Target, an OsmC family protein from Cellulophaga: MNYSSAATAISRQGATIKIKQSTVAFGITAATATTLPNPAELFLGSLSACMLKNVERFSLLMDFTYTTAAITIEATRLEKPPRIDEIQYLLKIHSKDEHLNLSLLKKNIEKYGTIYNTVKEVCSITGVIEIVTE

Starting design, a 69-residue minibinder: QDEEELRELIREAYRELGYKYGDDDDNEALYDIGYDEYQRVLEGELDLEEFKRKFRRALKLFFDEYRRQ

In silico complex, binder last:
Amino acid sequence: MNYSSAATAISRQGATIKIKQSTVAFGITAATATTLPNPAELFLGSLSACMLKNVERFSLLMDFTYTTAAITIEATRLEKPPRIDEIQYLLKIHSKDEHLNLSLLKKNIEKYGTIYNTVKEVCSITGVIEIVTE
Amino acid sequence: QDEEELRELIREAYRELGYKYGDDDDNEALYDIGYDEYQRVLEGELDLEEFKRKFRRALKLFFDEYRRQ
């Protein structure tokens, strides 16, 4: 399987990523630094998406139900050279399923994510998965 | 003992669905899922025939998704 992505930028203005029928605006100027995502934030967003997709995948494989899953991810910018490290996540899964095995789900999400596996080759990733009952 | 019984149930499901049983990471995931559910069988919380149906479903979903990846 091959992946593809396209992006364009207009000097001193704006930029977009286009993947299939979806577009993502992102910031390339100081004027948009507080309102549009930067590349590091997009990187963390892709990891977030990887993990949420695997919550859905393993909900089917492990046969558990959930209503929503929400994740926040934070990371540290290091210097010399500038790079991302020390990634920390908090994943909240809204579920009343008494048989949801949280430790197994965590193991699966941290083992079978393509982006997760790629990132962990160069970054530390730690996190917590919590069940939230409604 | 219980682990060997579980592994035999897993091999049987592979054979019945026509998947090749291997020693890769895919087998580890399916073993872990089966192990978790099989503990419920041993505790009397899940019927063995229902375990078999659930595991065959998980197997089919895993390999159908894997082949599309």

The site on the target combines two kinds of chemistry. L60, L61, M62, L104 and Y112 offer a largely nonpolar surface, accompanied by the positive R57, K107 and K111, the negative D63, and the polar H99 and N101. The binder meets this site with its second and third helices.

Every structure and binding effect here is computed, and none is measured. Each variant is compared with the reference, the best design so far, which at first is the starting design.

## Variant 1: D32Y

D32Y is flagged as a possible affinity loss in the prediction. In the reference, D32 on binder helix 2 forms a salt bridge with target K107. Tyrosine removes the negative charge and adds a bulky ring, either of which could hurt. The variant has no reliable modelled pose, so its new contacts are unknown.

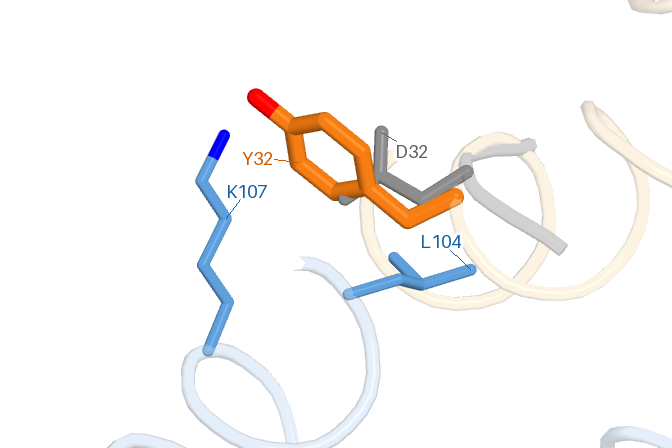
D32Y beside target L104 and K107, with the old side chain in gray, the new one in orange and target residues in blue. These views use one predicted model apiece and draw its polar contacts as dashes; some don't hold up in repeat predictions, and the text doesn't count them.

## Variant 2: D32F+F62I

In complex with the target, D32F+F62I is predicted to reduce affinity. Binder position 32 again loses its charge, while on helix 3 a smaller, branched isoleucine replaces the ring that rests against target L61. No dependable pose emerges, and the two effects cannot be separated.

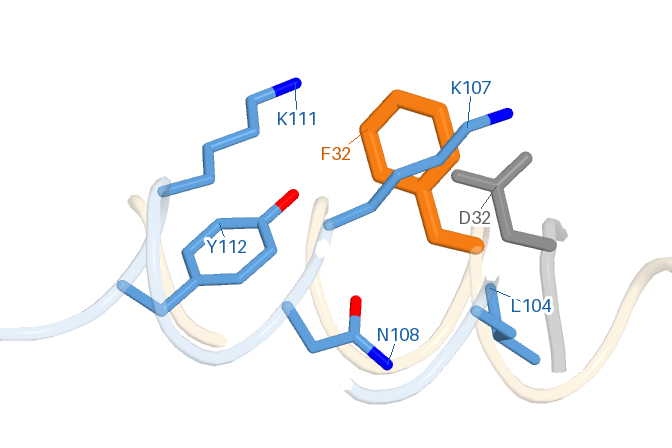
D32F with target L104, K107, N108, K111 and Y112.

## Variant 3: D25A+D32M+A58L

With D25A+D32M+A58L, computed affinity falls below the reference. Binder D25 makes a backbone hydrogen bond with target Y112, D32 pairs with target K107, and A58 lies against target L61. The variant strips acidic groups from helix 2 and enlarges a small contact residue on helix 3. Its placement is uncertain, and any of these changes could be responsible.

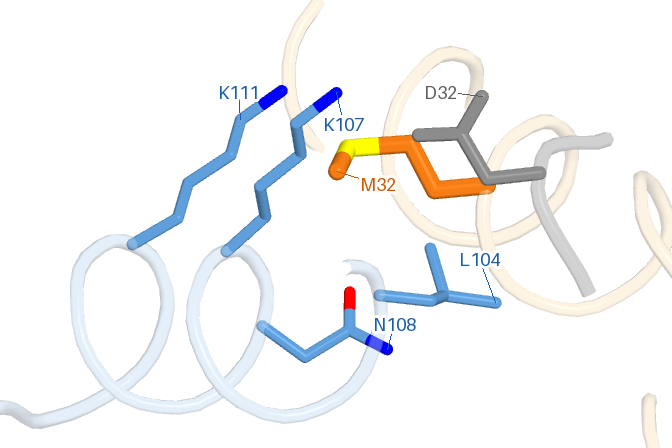
D32M with target L104, K107, N108 and K111.

## Variant 4: D32L+R40H

The prediction for D32L+R40H is a possible loss of affinity. Leucine cannot pair with target K107, and histidine has less reach than binder R40, which leans on target H99. The pose is again unresolved. Aromatic and aliphatic replacements of binder D32 have now fared alike, suggesting that its charge matters, although only D32Y tests the position alone.

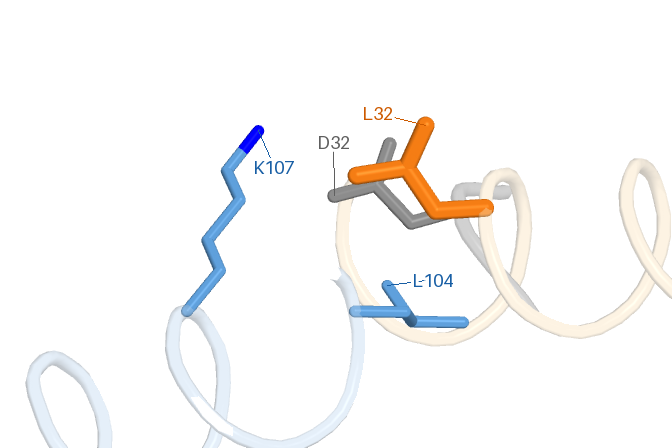
D32L beside target L104 and K107.

## Variant 5: E28M

E28M is modelled as an affinity-reducing change. E28, a turn from D32 on binder helix 2, forms salt bridges with target K107 and K111. Methionine has similar length but no charge. The complex cannot be modelled with confidence, plausibly because those lysines lose an acidic partner.

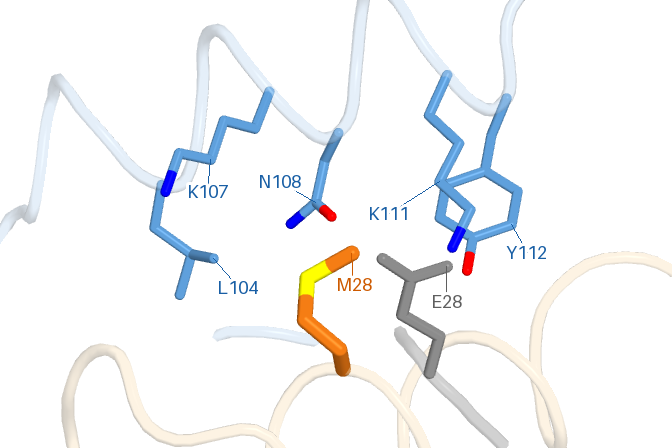
E28M among target L104, K107, N108, K111 and Y112.

## Variant 6: E37D+R40L+L61I

Predicted affinity is diminished for E37D+R40L+L61I. In the reference, binder E37 only grazes target M62, binder R40 rests on target H99, and binder L61 contacts target L60. The first two side chains become shorter, and the third branches closer to the backbone, which suits a helix less well. With no trustworthy pose, the cause remains open.

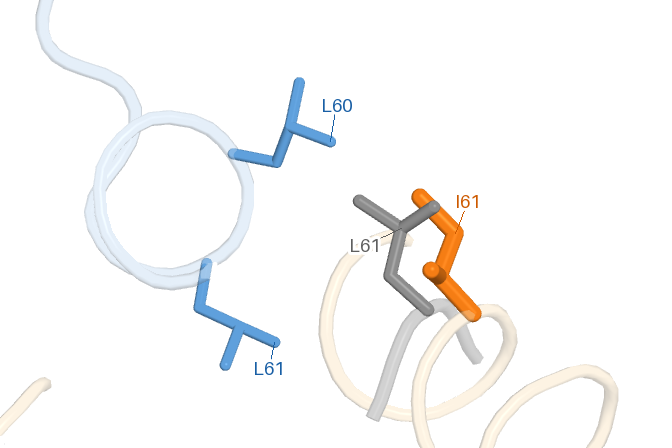
L61I near target L60 and L61, with the variant laid onto the earlier design's pose.

## Variant 7: L61F

L61F draws a computed flag for possible affinity loss. The leucine on binder helix 3 sits against target L60. Phenylalanine is also hydrophobic, but larger and flatter, and the variant finds no convincing pose. This contact may depend on shape as well as hydrophobicity.

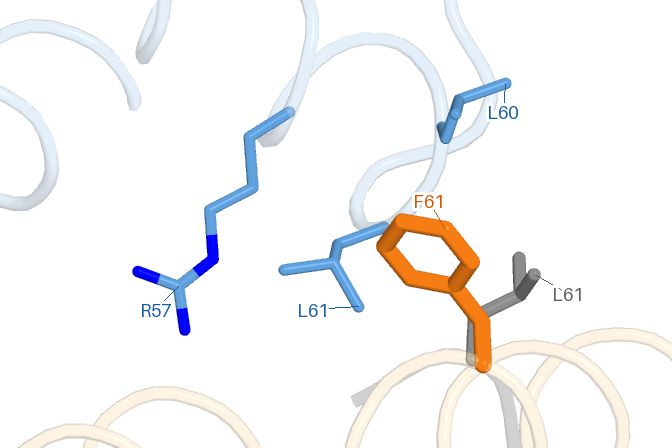
L61F near target R57, L60 and L61, with the variant laid onto the earlier design's pose.

## Variant 8: I33K

For the complex, I33K is expected to weaken binding. I33 on binder helix 2 nestles against target L61 and M62. The lysine cannot be placed reliably, but it would bring a charge to a nonpolar surface, where giving up its surrounding water is likely to be costly.

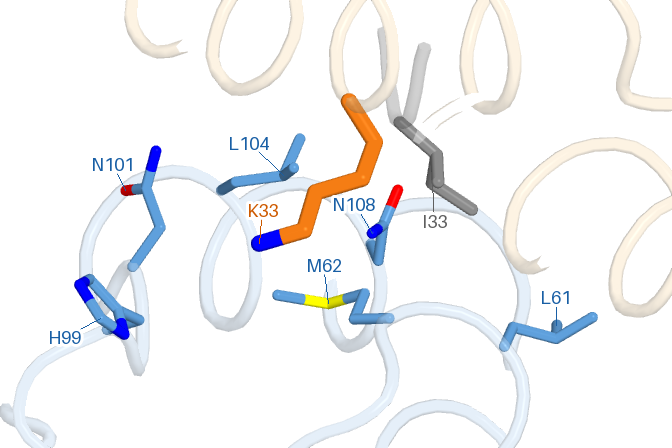
I33K near target L61, M62, H99, N101, L104 and N108, with the variant laid onto the earlier design's pose.

## Variant 9: K54E

K54E leaves modelled affinity lower than in the reference. K54 on binder helix 3 lies against target D63 and forms a salt bridge with it. Glutamate would turn that attraction into repulsion, a reasonable explanation even though the variant's pose is undetermined.

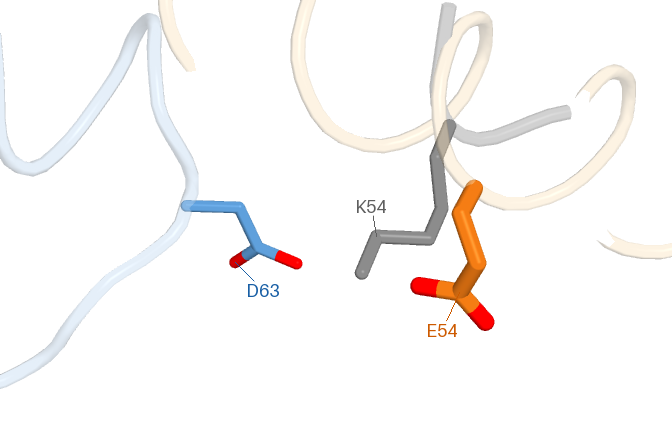
K54E beside target D63.

## Variant 10: E28K

A possible affinity loss is predicted for E28K. The binder's acidic partner for target K107 and K111 becomes a lysine itself. No firm pose results, as might be expected when like charges face each other.

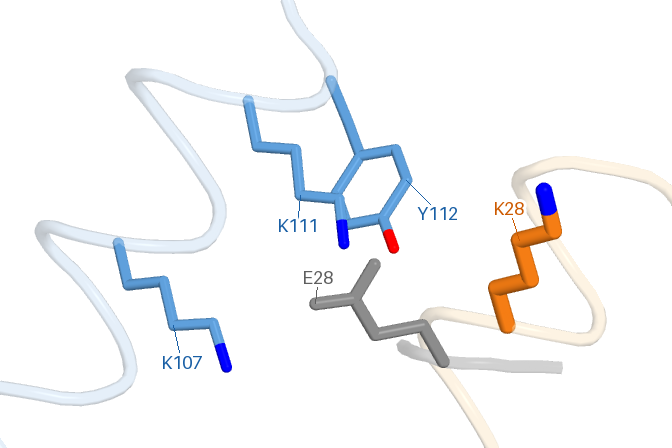
E28K with target K107, K111 and Y112.

## Variant 11: E28R

E28R is computed to be an affinity-reducing substitution, and it too lacks a credible pose. Arginine spreads its positive charge more broadly than lysine, but still cannot replace the salt bridges to target K107 and K111. Since neutral methionine also scores worse, the likely common cause at binder position 28 is the missing negative charge.

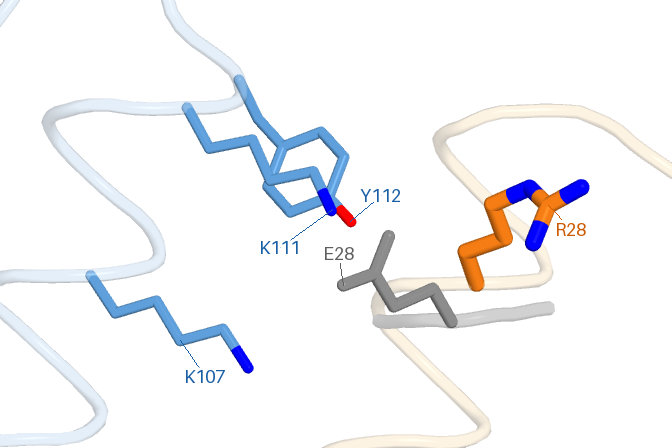
E28R with target K107, K111 and Y112.

## Variant 12: Y66F

With Y66F, predicted affinity improves over the reference. Y66, late in binder helix 3, has no consistent contact with the target, whereas F66 settles against target R57, L60 and L61. Removing the hydroxyl probably makes the ring easier to bury against the leucines and the arginine's nonpolar stem. Elsewhere, binder D25 gains packing and a salt bridge with target K111. Y66F is carried forward in the new reference.

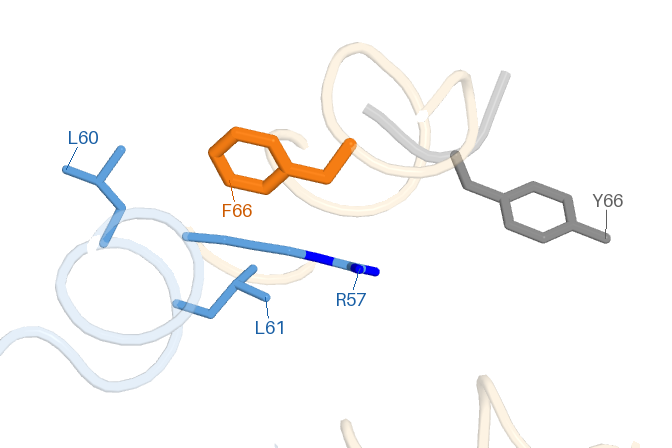
Y66F with target R57, L60 and L61, with the old binder laid onto the new pose.

## Variant 13: E37D+A58L

E37D+A58L is flagged for a possible large loss of predicted affinity, and the pose becomes unreliable. Binder E37 merely brushes target M62, while binder A58 lies directly against target L61. Crowding by the larger leucine is a plausible cause, but aspartate is also a poorer helix former than glutamate, and neither substitution is tested alone. The reference stands.

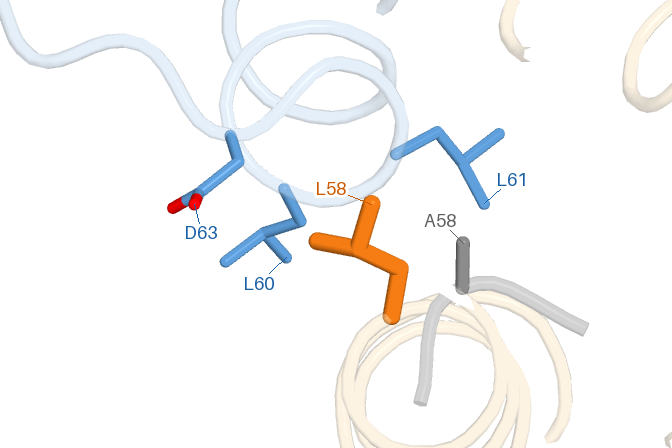
A58L near target L60, L61 and D63.

## Variant 14: A29M+F62W

In the modelled complex, A29M+F62W enhances affinity by a large margin. Binder A29 touches target Y112 and makes a backbone hydrogen bond with it. M29 loses that bond but keeps the packing and extends to target F58. Binder W62 retains the phenylalanine's contact with target L61 and also reaches Y112.

The larger side chains appear to fill space around the target's aromatic rings, though their shares of the gain are unknown. It comes despite the loss of the salt bridge from binder E28 to target K107 and of binder D32's contact with target L104. Both substitutions join the reference.

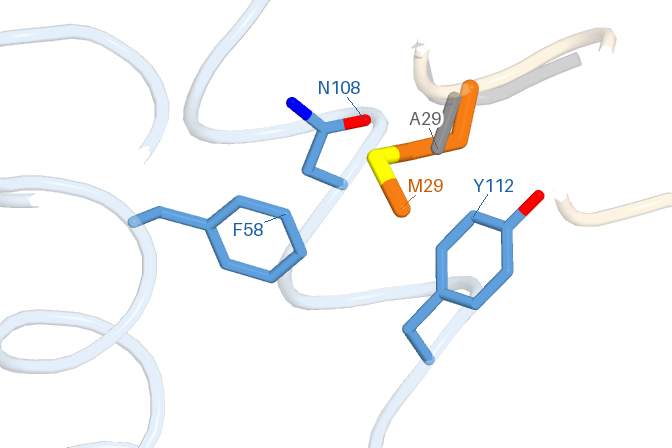
A29M with target F58, N108 and Y112.

## Variant 15: F55A

Computed affinity is greatly diminished by F55A. Neither phenylalanine nor alanine at this position on binder helix 3 has a lasting target contact. Nearby, however, binder K54 stops packing against target D63, and binder A58 loses touch with target L61. The ring probably supports the binder's own core and holds the helix in position. The reference keeps F55.

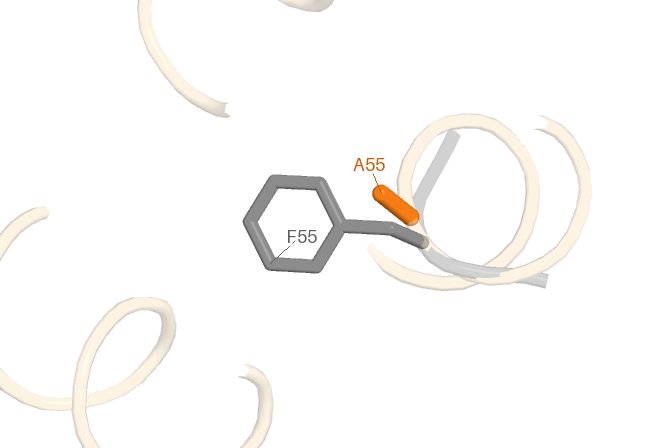
F55A, with no target residue close enough to be drawn.

## Variant 16: I10V

The prediction flags I10V as a possible affinity gain. This position on binder helix 1 makes no persistent target contact with either residue, although binder D26 gains a hydrogen bond to target Y112. A smaller side chain might let the helices settle differently, but the contacts do not establish why it helps. I10V enters the reference.

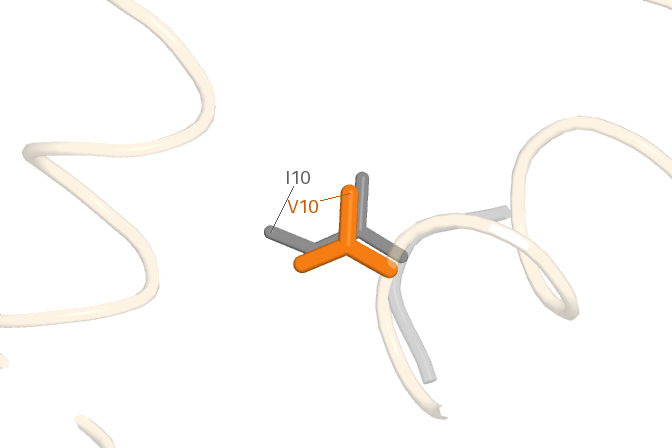
I10V, with no target residue near enough to be shown.

## Variant 17: E45A+R56K+R68K

E45A+R56K+R68K is predicted to be about neutral for affinity. The binder's loop residue 45 gives up a faint contact with target H99. On helix 3, position 56 stays clear of the target and K68 just skims target M1, with both keeping their positive charge. Binder I33 gains contact with target F58, without a clear benefit. These peripheral substitutions seem tolerated together, and the reference is unchanged.

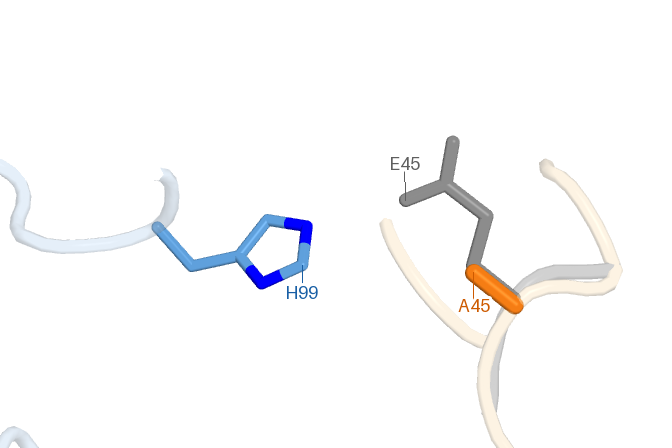
E45A beside target H99.

## Variant 18: Y21F+E37L+E45A

For Y21F+E37L+E45A, modelled affinity rises above the reference. The binder's loop residue 21 still makes no regular target contact, and A45, like the glutamate, only grazes target H99. Binder L37 keeps a light contact with target M62 and adds one with D63. The clearer changes lie elsewhere: binder R40 gains hydrogen bonds to the backbone of target M62 and D63, and binder D32 regains contact with target L104.

Removing nearby acids may free R40 to engage the target, or ease repulsion from target D63, but no substitution can be credited alone. All three are carried forward.

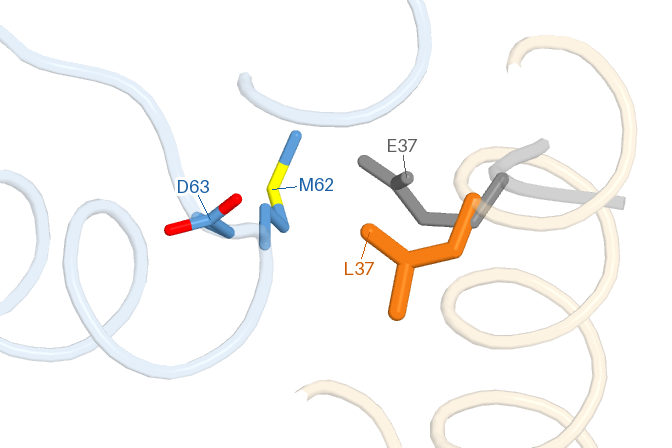
E37L beside target M62 and D63.

## The resulting design

The best design overall is this last variant: QDEEELRELVREAYRELGYKFGDDDDNEMLYDIGYDLYQRVLEGALDLEEFKRKFRRALKLWFDEFRRQ

It carries I10V+Y21F+A29M+E37L+E45A+F62W+Y66F. Its predicted binding is far better than that of the starting design, and its interface is modelled with confidence.

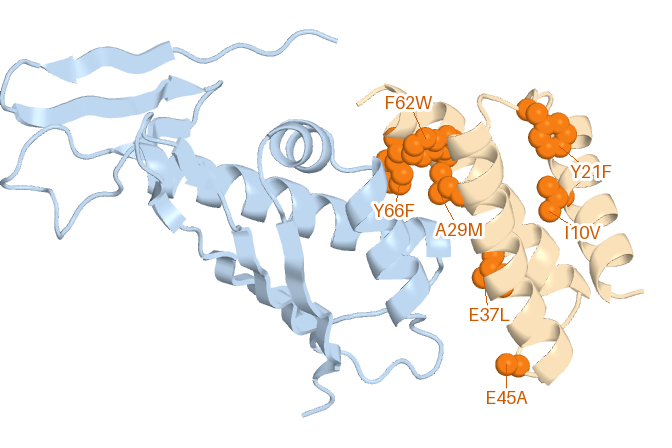
The final complex, with the target in pale blue, the binder in pale orange and side chains that differ from the start as orange spheres.

## What the predictions favor

The predictions favor a closely fitted hydrophobic center. Binder I33, A58, L61, W62 and F66 cover target L60, L61 and M62, while binder M29 and W62 meet target Y112, with M29 also reaching F58. Phenylalanine is preferred to tyrosine at binder position 66, and larger nonpolar residues at 29 and 62 are favored as a pair.

Around that center, they favor complementary charges. Acidic binder residues D25, E28 and D32 face target K107 and K111, and basic binder residues R40, K54 and R57 face target D63. In the final model, binder D26 hydrogen bonds to target Y112, binder D36 to target N101, and binder R40 and R57 to the target's backbone.

The changes to avoid are removing the acid at binder position 28 or 32, reversing the charge at 54, putting lysine at 33 or phenylalanine at 61, and probably enlarging 58. These variants give no reliable pose, so the reasons remain inferences. Positions away from the target matter too: the predictions favor valine over isoleucine at binder position 10, and strongly favor keeping the ring of F55.